The target was the (+)RNA virus helicase C-terminal domain of TGBp1, the movement and silencing protein of Indian citrus ringspot virus.

Target sequence: PTTHRFGHSTAEFLTSLGIETYAHKPDRLTIANIFKTEPHGQVIACDLDTQQLAARHSLDYLRPCQSIGKTFKDTTILISHELNRDTLTKEIYIALTRHTNSVTILTPDAPSTSS

Starting minibinder: SSNVSKKTLRELKLNIAILWLKRKKKEKGLSPKTKREMKRVLRAMSKSLAEDVLKNVGDKELAEVVREYLKEIN

Folding the sequences together gives this model.
């Protein structure tokens, strides 16, 4: 049975994107600019563009499908687009839920408030 | 802990920047609003990385946007 790998911050984020999610421990979710923040922990490249670039440059990365069933302390996910309700995919969901302590979402776009 | 080399990370950033600029031009064109958005993204990177973008982007119109940006921050 799947344990509750990730924590409250990730659960709240997923719920805000329309996936009702429940967790019982703390964690940390950060959205940061790919040009200002270096990846750390396990890198998971979440779209074709970032996967092709990561492979081209021999970055030690996983595709979301390759991360299924695996657990990491800290992850960095690479996305070449804005993440919101309309762009959340099964692959991104898988990638967002692999950590026990922290996940960092790196994108070339600054996080935005679309209210 | 990650052992990603700084060279590998820099090359990734360079190519992501070029990809993003080309995609944005294809999707939105080069209106003044879009150019401001492009310069905002360029502002997130180091000057030396932006200089490498200028050298490698290839597209004349995008190169001009990057050149304008570099002139503005000089």
């Amino acid at each position: 049975p799947t344990t509750h790998r990730f924590g409250h911050s990730t659960a709240e984020f997923l719920t805000s994107l329309g996936i009702e999610t429940y967790a019982h421990k703390p964690d940390r979710l950060t959205i940061a600019n790919i040009f200002k923040t270096e990846p750390h922990g396990q890198v998971i490249a979440c779209d074709l563009d970032t996967q092709q670039l990561a492979a081209r440059h021999s970055l030690d990365y996983l595709r979301p499908c390759q991360s299924i069933g695996k657990t990491f302390k800290d992850t960095t996910i690479l996305i070449s687009h804005e993440l919101n309700r309309d762009t959340l995919t099964k692959e991104i969901y898988i990638a967002l839920t692999r950590h026990t302590n922290s996940v960092t979402i790196l994108t070339p776009d600054a996080p935005s408030t679309s209210s | 802990s990650s052992n990603v080399s700084k060279k590998t990370l820099r090359e990734l950033k360079l190519n992501i920047a070029i990809l993003w600029l080309k995609r944005k031009k294809k999707e939105k064109g080069l209106s003044p609003k879009t150019k401001r958005e492009m310069k905002r993204v360029l502002r997130a990177m180091s000057k030396s990385l932006a200089e490498d973008v200028l050298k490698n982007v290839g597209d004349k119109e995008l190169a001009e946007v990057v050149r304008e940006y570099l002139k503005e921050i000089n």

All structures and outcomes here were predicted by computation, and none was verified by measurement.

Modelling Leu12→Ser and Ala44→Val in the starting binder suggested much poorer binding. Ser12, on helix 1, still met the target's Leu53 but offered less nonpolar surface, while Val44, on helix 2, traded the target's Phe35 for Asn33 and Lys36. Either swap may have reduced hydrophobic burial.

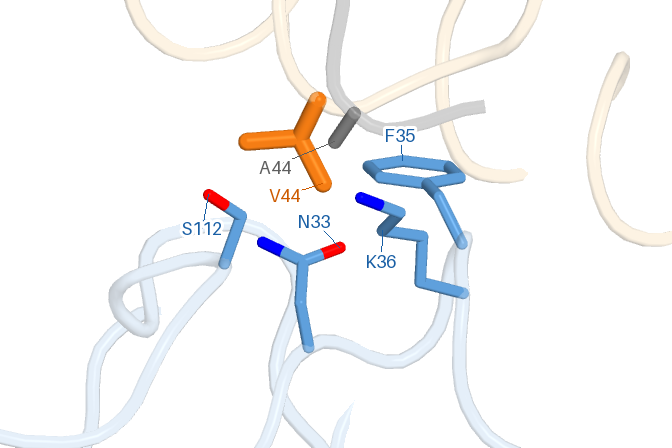
Ala44→Val near target Asn33, Phe35 and Lys36, with the old side chain gray, the new one orange and target residues blue. These views use one predicted model apiece and draw its polar contacts as dashes; some don't hold up in repeat predictions, and the text doesn't count them.

Glu11→Lys with Lys13→Arg, both on helix 1: predicted to be strongly favorable. Lys11 stayed against the target's His57 without glutamate's hydrogen bond. Arg13 kept target Phe35 and added hydrogen bonds to the backbone of Ile34 and Thr37, plausibly because its guanidinium group can bridge loop carbonyls. The pair was carried forward as the current lead.

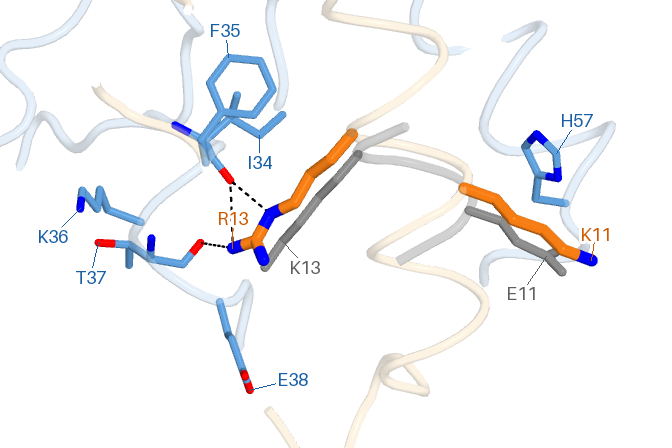
Glu11→Lys and Lys13→Arg with target Ile34, Phe35, Thr37 and His57.

With Arg13→Ser, Arg40→Phe and Val41→Phe in place, predicted binding was far weaker than for the current lead. The short Ser13 lost the backbone hydrogen bonds. On helix 2, Phe40 found no lasting partner, Phe41 added the target's Pro108, and Ala44 came away from target Phe35.

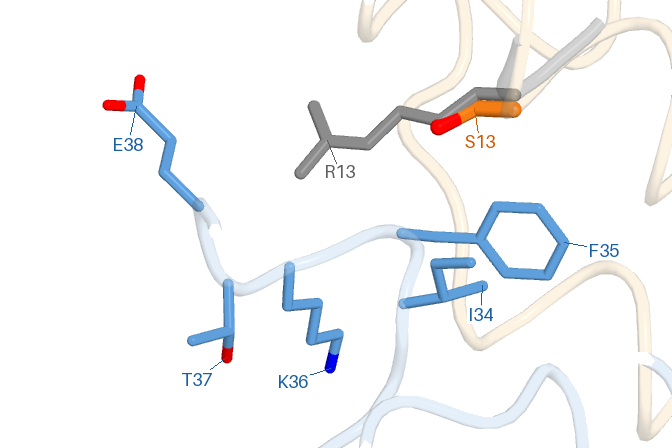
Arg13→Ser beside the target loop from Ile34 to Glu38.

The variant with Arg23→Lys and Val41→Tyr was expected to bind much more weakly than the current lead. Lys23, on helix 1, preserved the salt bridge to target Asp49 but lost arginine's hydrogen bonds and packing with Ser80. Tyr41 added target Pro108. Charge alone may have been insufficient at 23, or a ring too bulky at 41.

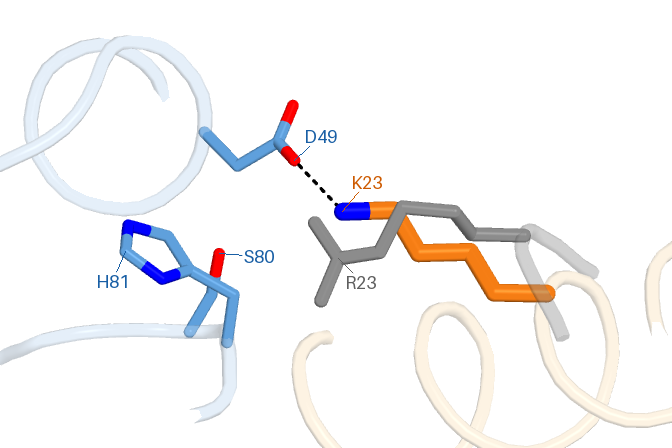
Arg23→Lys with target Asp49, Ser80 and His81.

The computed affinity with Asn3→Ser, Arg40→Lys and Ala44→Glu roughly equalled that of the current lead, which was retained. Ser3, early in helix 1, only grazed the target, and Lys40 made no lasting contact. Glu44 added packing on target Asn33 and a salt bridge to Lys36, without evident net benefit.

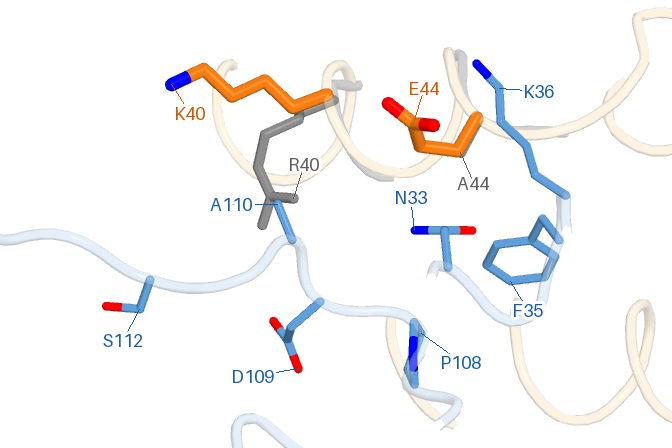
Ala44→Glu and Arg40→Lys with target Asn33, Phe35, Lys36 and Asp109.

Modelling Arg13→His and Val41→Arg suggested much poorer binding than for the current lead. The binder could not be placed reliably on the target, so no contacts were available to explain the result.

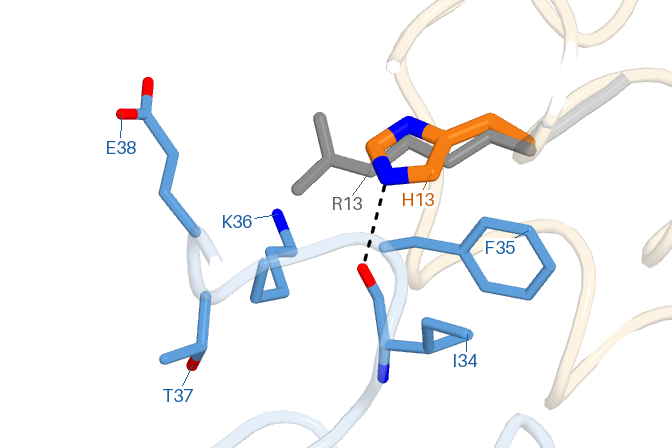
Arg13→His with target residues Ile34 to Glu38.

Asn3→Tyr, Leu9→Lys and Ala17→Ser, all on helix 1: predicted to be strongly unfavorable. Lys9 gained a salt bridge to target Glu38 but left Pro39, possibly a poor trade for nonpolar packing. Tyr3 had no stable partner, Ser17 put a hydroxyl near target Phe35, and the binder's Arg23 exchanged its backbone hydrogen bond to target Ser80 for a salt bridge with Asp47.

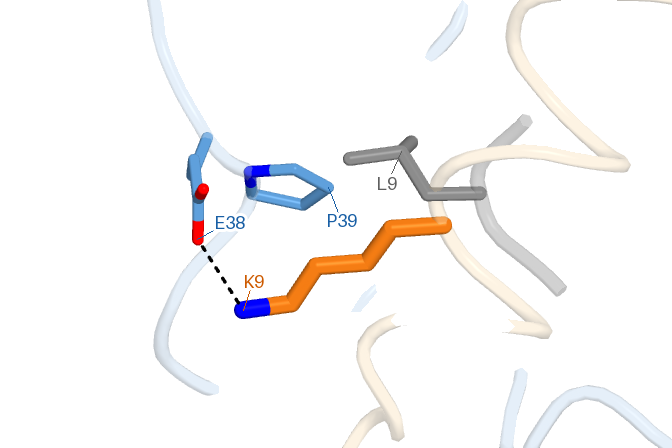
Leu9→Lys with target Glu38 and Pro39.

With Leu12→Phe and Ala44→Glu in place, predicted binding was stronger than for the current lead, and both swaps were kept. Where leucine had met only target Leu53, Phe12 also reached Ile34, Thr50, Ala54, Leu59 and Leu78, apparently filling a largely hydrophobic pocket. Glu44 formed a salt bridge with target Lys36 and a hydrogen bond to the Ser112 backbone. Its earlier appearance in a neutral variant pointed toward Phe12, though neither swap was tested alone.

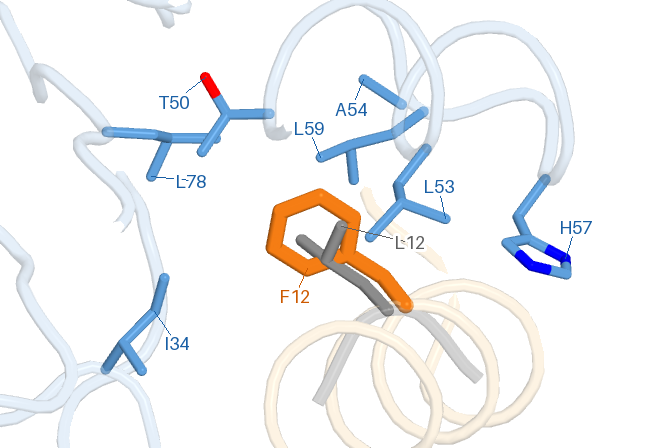
Leu12→Phe among target Ile34, Thr50, Leu53, Ala54, Leu59 and Leu78.

The variant with Arg13→Glu and Glu37→Val was expected to bind more weakly than the current lead. Glu13 stayed on target Phe35 but could not donate hydrogen bonds to the loop backbone. Val37, on helix 2, removed a negative charge near target Asp109, yet any relief from repulsion seemed insufficient.

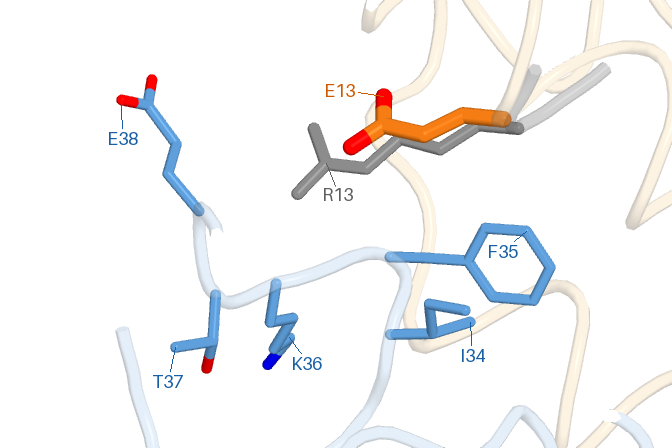
Arg13→Glu with target Ile34, Phe35, Thr37 and Glu38.

The computed affinity with Ile16→Arg and Glu37→Lys about matched that of the current lead, and neither swap was kept. Arg16, on helix 1, retained target Phe35 and Leu53, reached Ser80 and Pro108, and hydrogen-bonded to Thr50, while Lys37 only brushed target Asp109. The binder's Trp20 and Arg23 lost their hydrogen bonds, perhaps cancelling the gains.

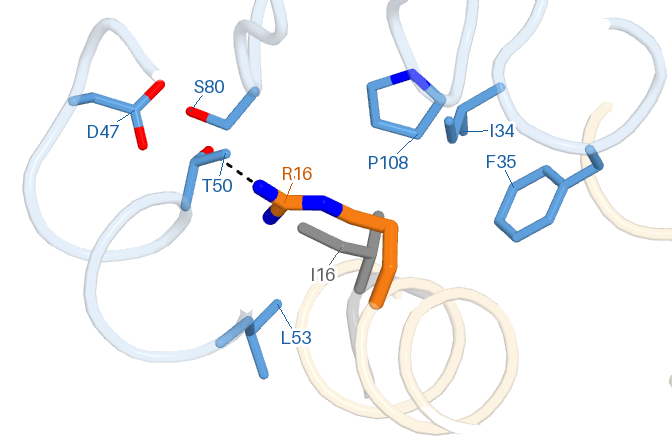
Ile16→Arg with target Phe35, Thr50, Leu53, Ser80 and Pro108.

Modelling Lys11→Glu and Arg13→Ala suggested much poorer binding. Glu11 scarcely reached target His57, and Ala13 gave up the backbone hydrogen bonds and most contact with target Phe35. The binder's Trp20 also lost its hydrogen bond to target Asp109, so the cost may have been spread along helix 1.

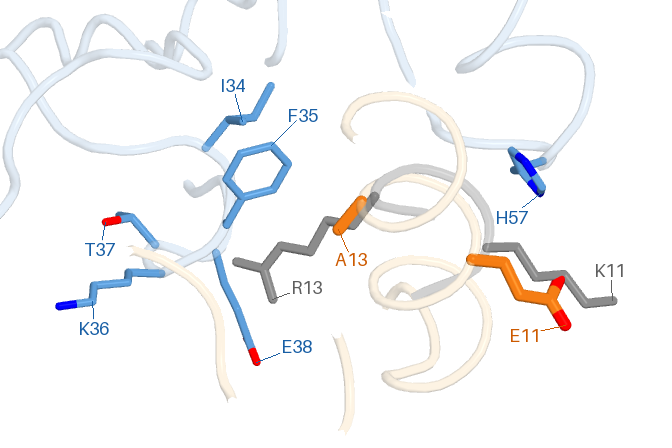
Lys11→Glu and Arg13→Ala with target Ile34, Phe35, Thr37 and His57.

Ser1→Leu with Phe12→Leu: predicted to be unfavorable. Leu1, at the binder's N-terminus, held no lasting contact. Leu12 kept target Thr50 and Leu53 but fell short of Ile34, Ala54, Leu59 and Leu78, consistent with a pocket better filled by the ring.

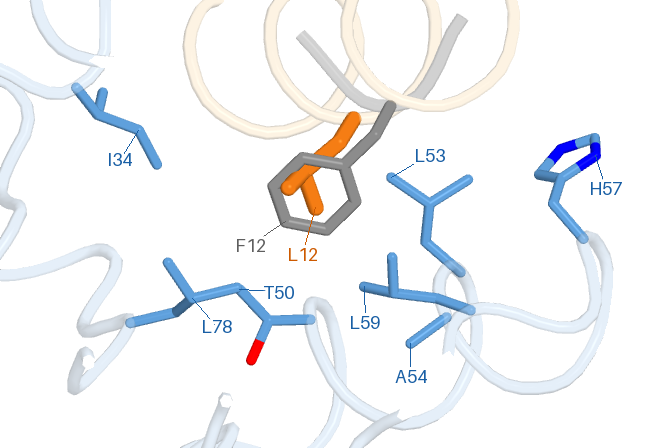
Phe12→Leu among target Ile34, Thr50, Leu53, Leu59 and Leu78.

With Thr8→Met, Arg13→Tyr and Trp20→Leu in place on helix 1, predicted binding was far weaker than for the current lead. Met8 shifted from target Leu59 to Ser58, Tyr13 only skimmed the loop that arginine had bonded to, and Leu20 lost the hydrogen bond to target Asp109. The binder's Leu9 also left target Glu38 and Pro39, and no single cause could be separated.

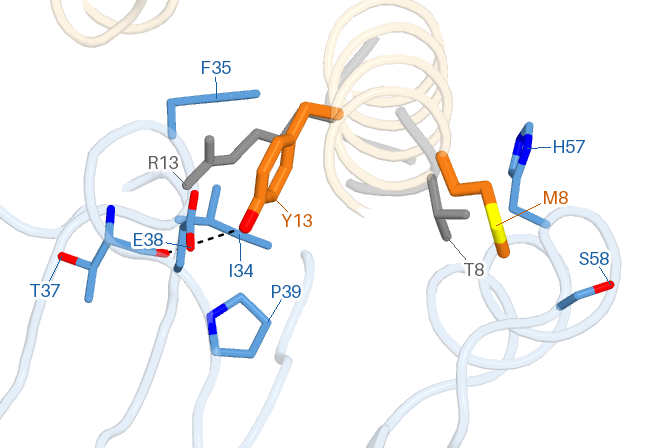
Thr8→Met and Arg13→Tyr with target Ile34, Phe35, Thr37, His57 and Ser58.

The variant with Ser1→Ile, Arg13→Asn and Asn15→Ser was expected to bind about as tightly as the current lead, which stayed. Ile1 picked up target Glu38, and Ser15, on helix 1, preserved the contacts with target Leu53 and His57. Asn13 kept target Phe35 without the backbone hydrogen bonds, so their loss could apparently be tolerated or offset.

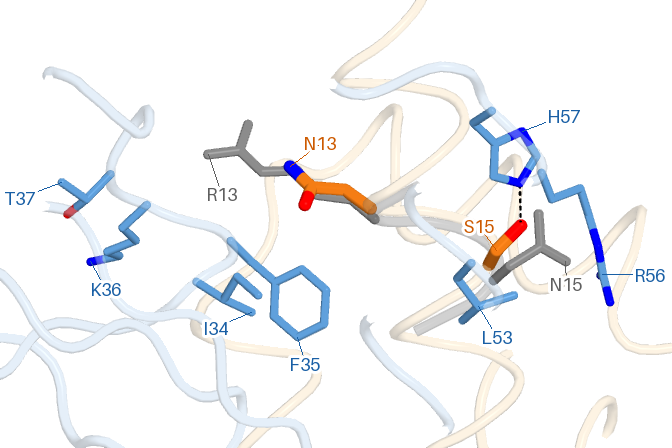
Arg13→Asn and Asn15→Ser with target Phe35, Thr37, Leu53 and His57.

The computed affinity with Asn15→Phe and Leu49→Trp trailed that of the current lead. Phe15 lay against target Leu53 and His57 but could not hydrogen-bond to the histidine. That loss may have outweighed the closer contact that Trp49, on helix 3, made with target Phe35.

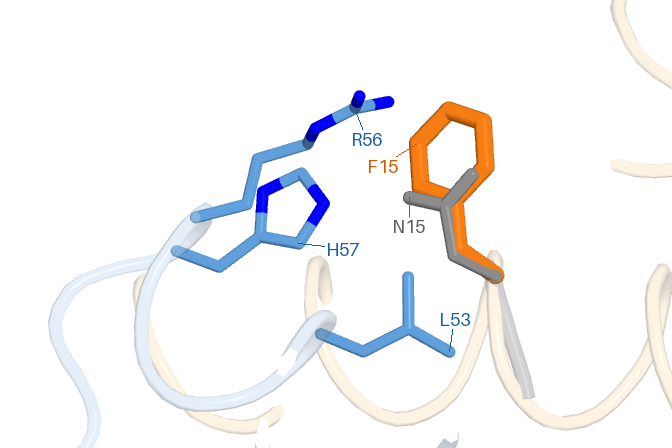
Asn15→Phe with target Leu53, Arg56 and His57.

Modelling Leu9→Ala and Glu37→Asp suggested much poorer binding. Ala9 no longer reached target Glu38 and Pro39, while Asp37 withdrew its charge from target Asp109. Lost packing at position 9 was a plausible cause, in line with the Lys9 variant, but was not isolated.

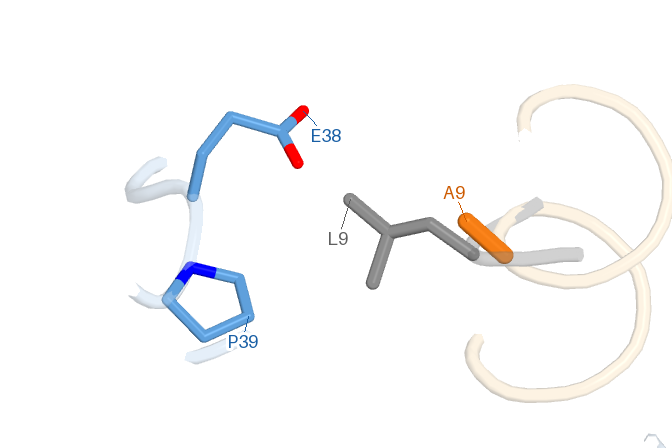
Leu9→Ala with target Glu38 and Pro39.

Val4→Leu with Trp20→Phe: predicted to be strongly unfavorable. Leu4, early in helix 1, kept target Leu59 and added Pro39. Phe20 still rested on target Pro108 and Asp109 but lacked the indole NH that had bonded to the latter, and the binder's Val41 left target Phe35. Either loss may have contributed.

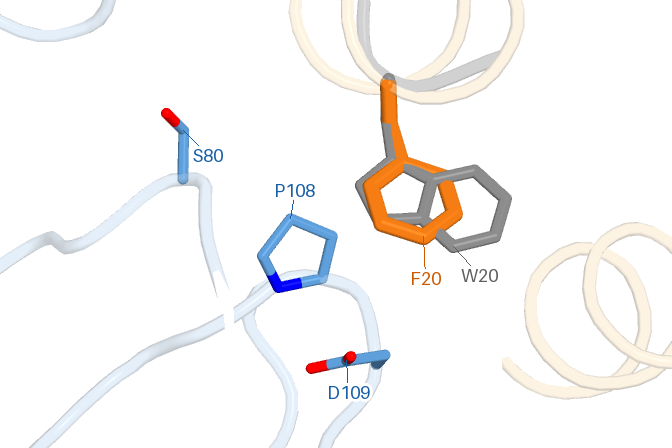
Trp20→Phe with target Ser80, Pro108 and Asp109.

With Thr8→Asn, Asn15→Asp and Glu44→Ala in place, predicted binding was stronger than for the current lead, and all three swaps were kept. Asn8 left target Leu59 to hydrogen-bond with the His57 backbone. Asp15 retained target Leu53 and His57 and added a salt bridge to Arg56. Ala44 kept only target Phe35, suggesting that glutamate's links to Lys36 and Ser112 were dispensable here.

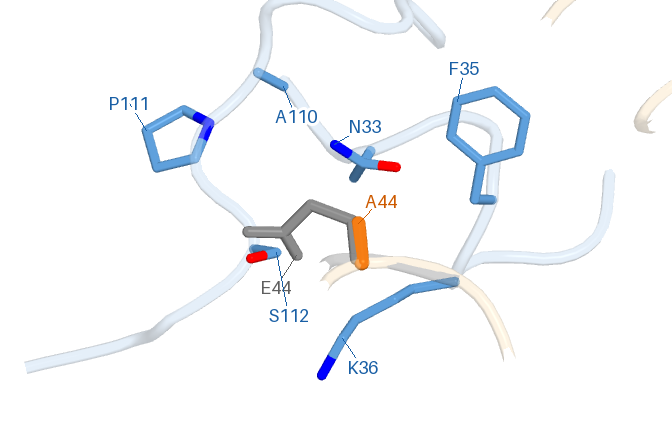
Glu44→Ala with target Asn33, Phe35, Lys36 and Ser112.

That variant was the best overall and was predicted to bind far better than the start. It carried Thr8→Asn, Glu11→Lys, Leu12→Phe, Lys13→Arg and Asn15→Asp.

Final sequence: SSNVSKKNLRKFRLDIAILWLKRKKKEKGLSPKTKREMKRVLRAMSKSLAEDVLKNVGDKELAEVVREYLKEIN

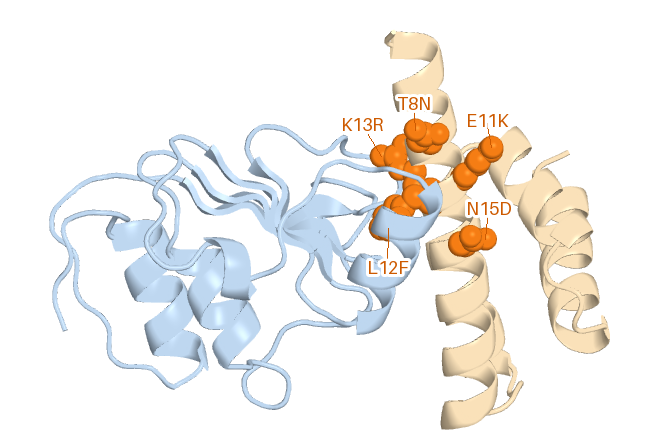
The final complex, with the target pale blue, the binder pale orange and side chains that differ from the start as orange spheres.

The predictions favored an interface carried mainly by the binder's helix 1. Its nonpolar anchors were an aromatic ring at 12, in the target pocket around Ile34, Leu53 and Leu78, and leucine at 9, against target Glu38 and Pro39. The binder's Ile16, Ala17, Val41, Ala44 and Met45 surrounded target Phe35.

Around these, the predictions favored well-matched polar groups: Asn8, Lys11 and Asp15 facing target His57, with the aspartate also pairing with Arg56; Arg13 at the target's Ile34 and Thr37 backbone; Trp20 at target Asp109; and Arg23 at target Asp49 and Ser80. They disfavored variants that shrank position 12, replaced Leu9, Trp20 or Arg23, or put bulky residues at 15 or 41. Replacing Arg13 was tolerated only in the asparagine variant. Because swaps always came in groups, each single-position preference remained an inference.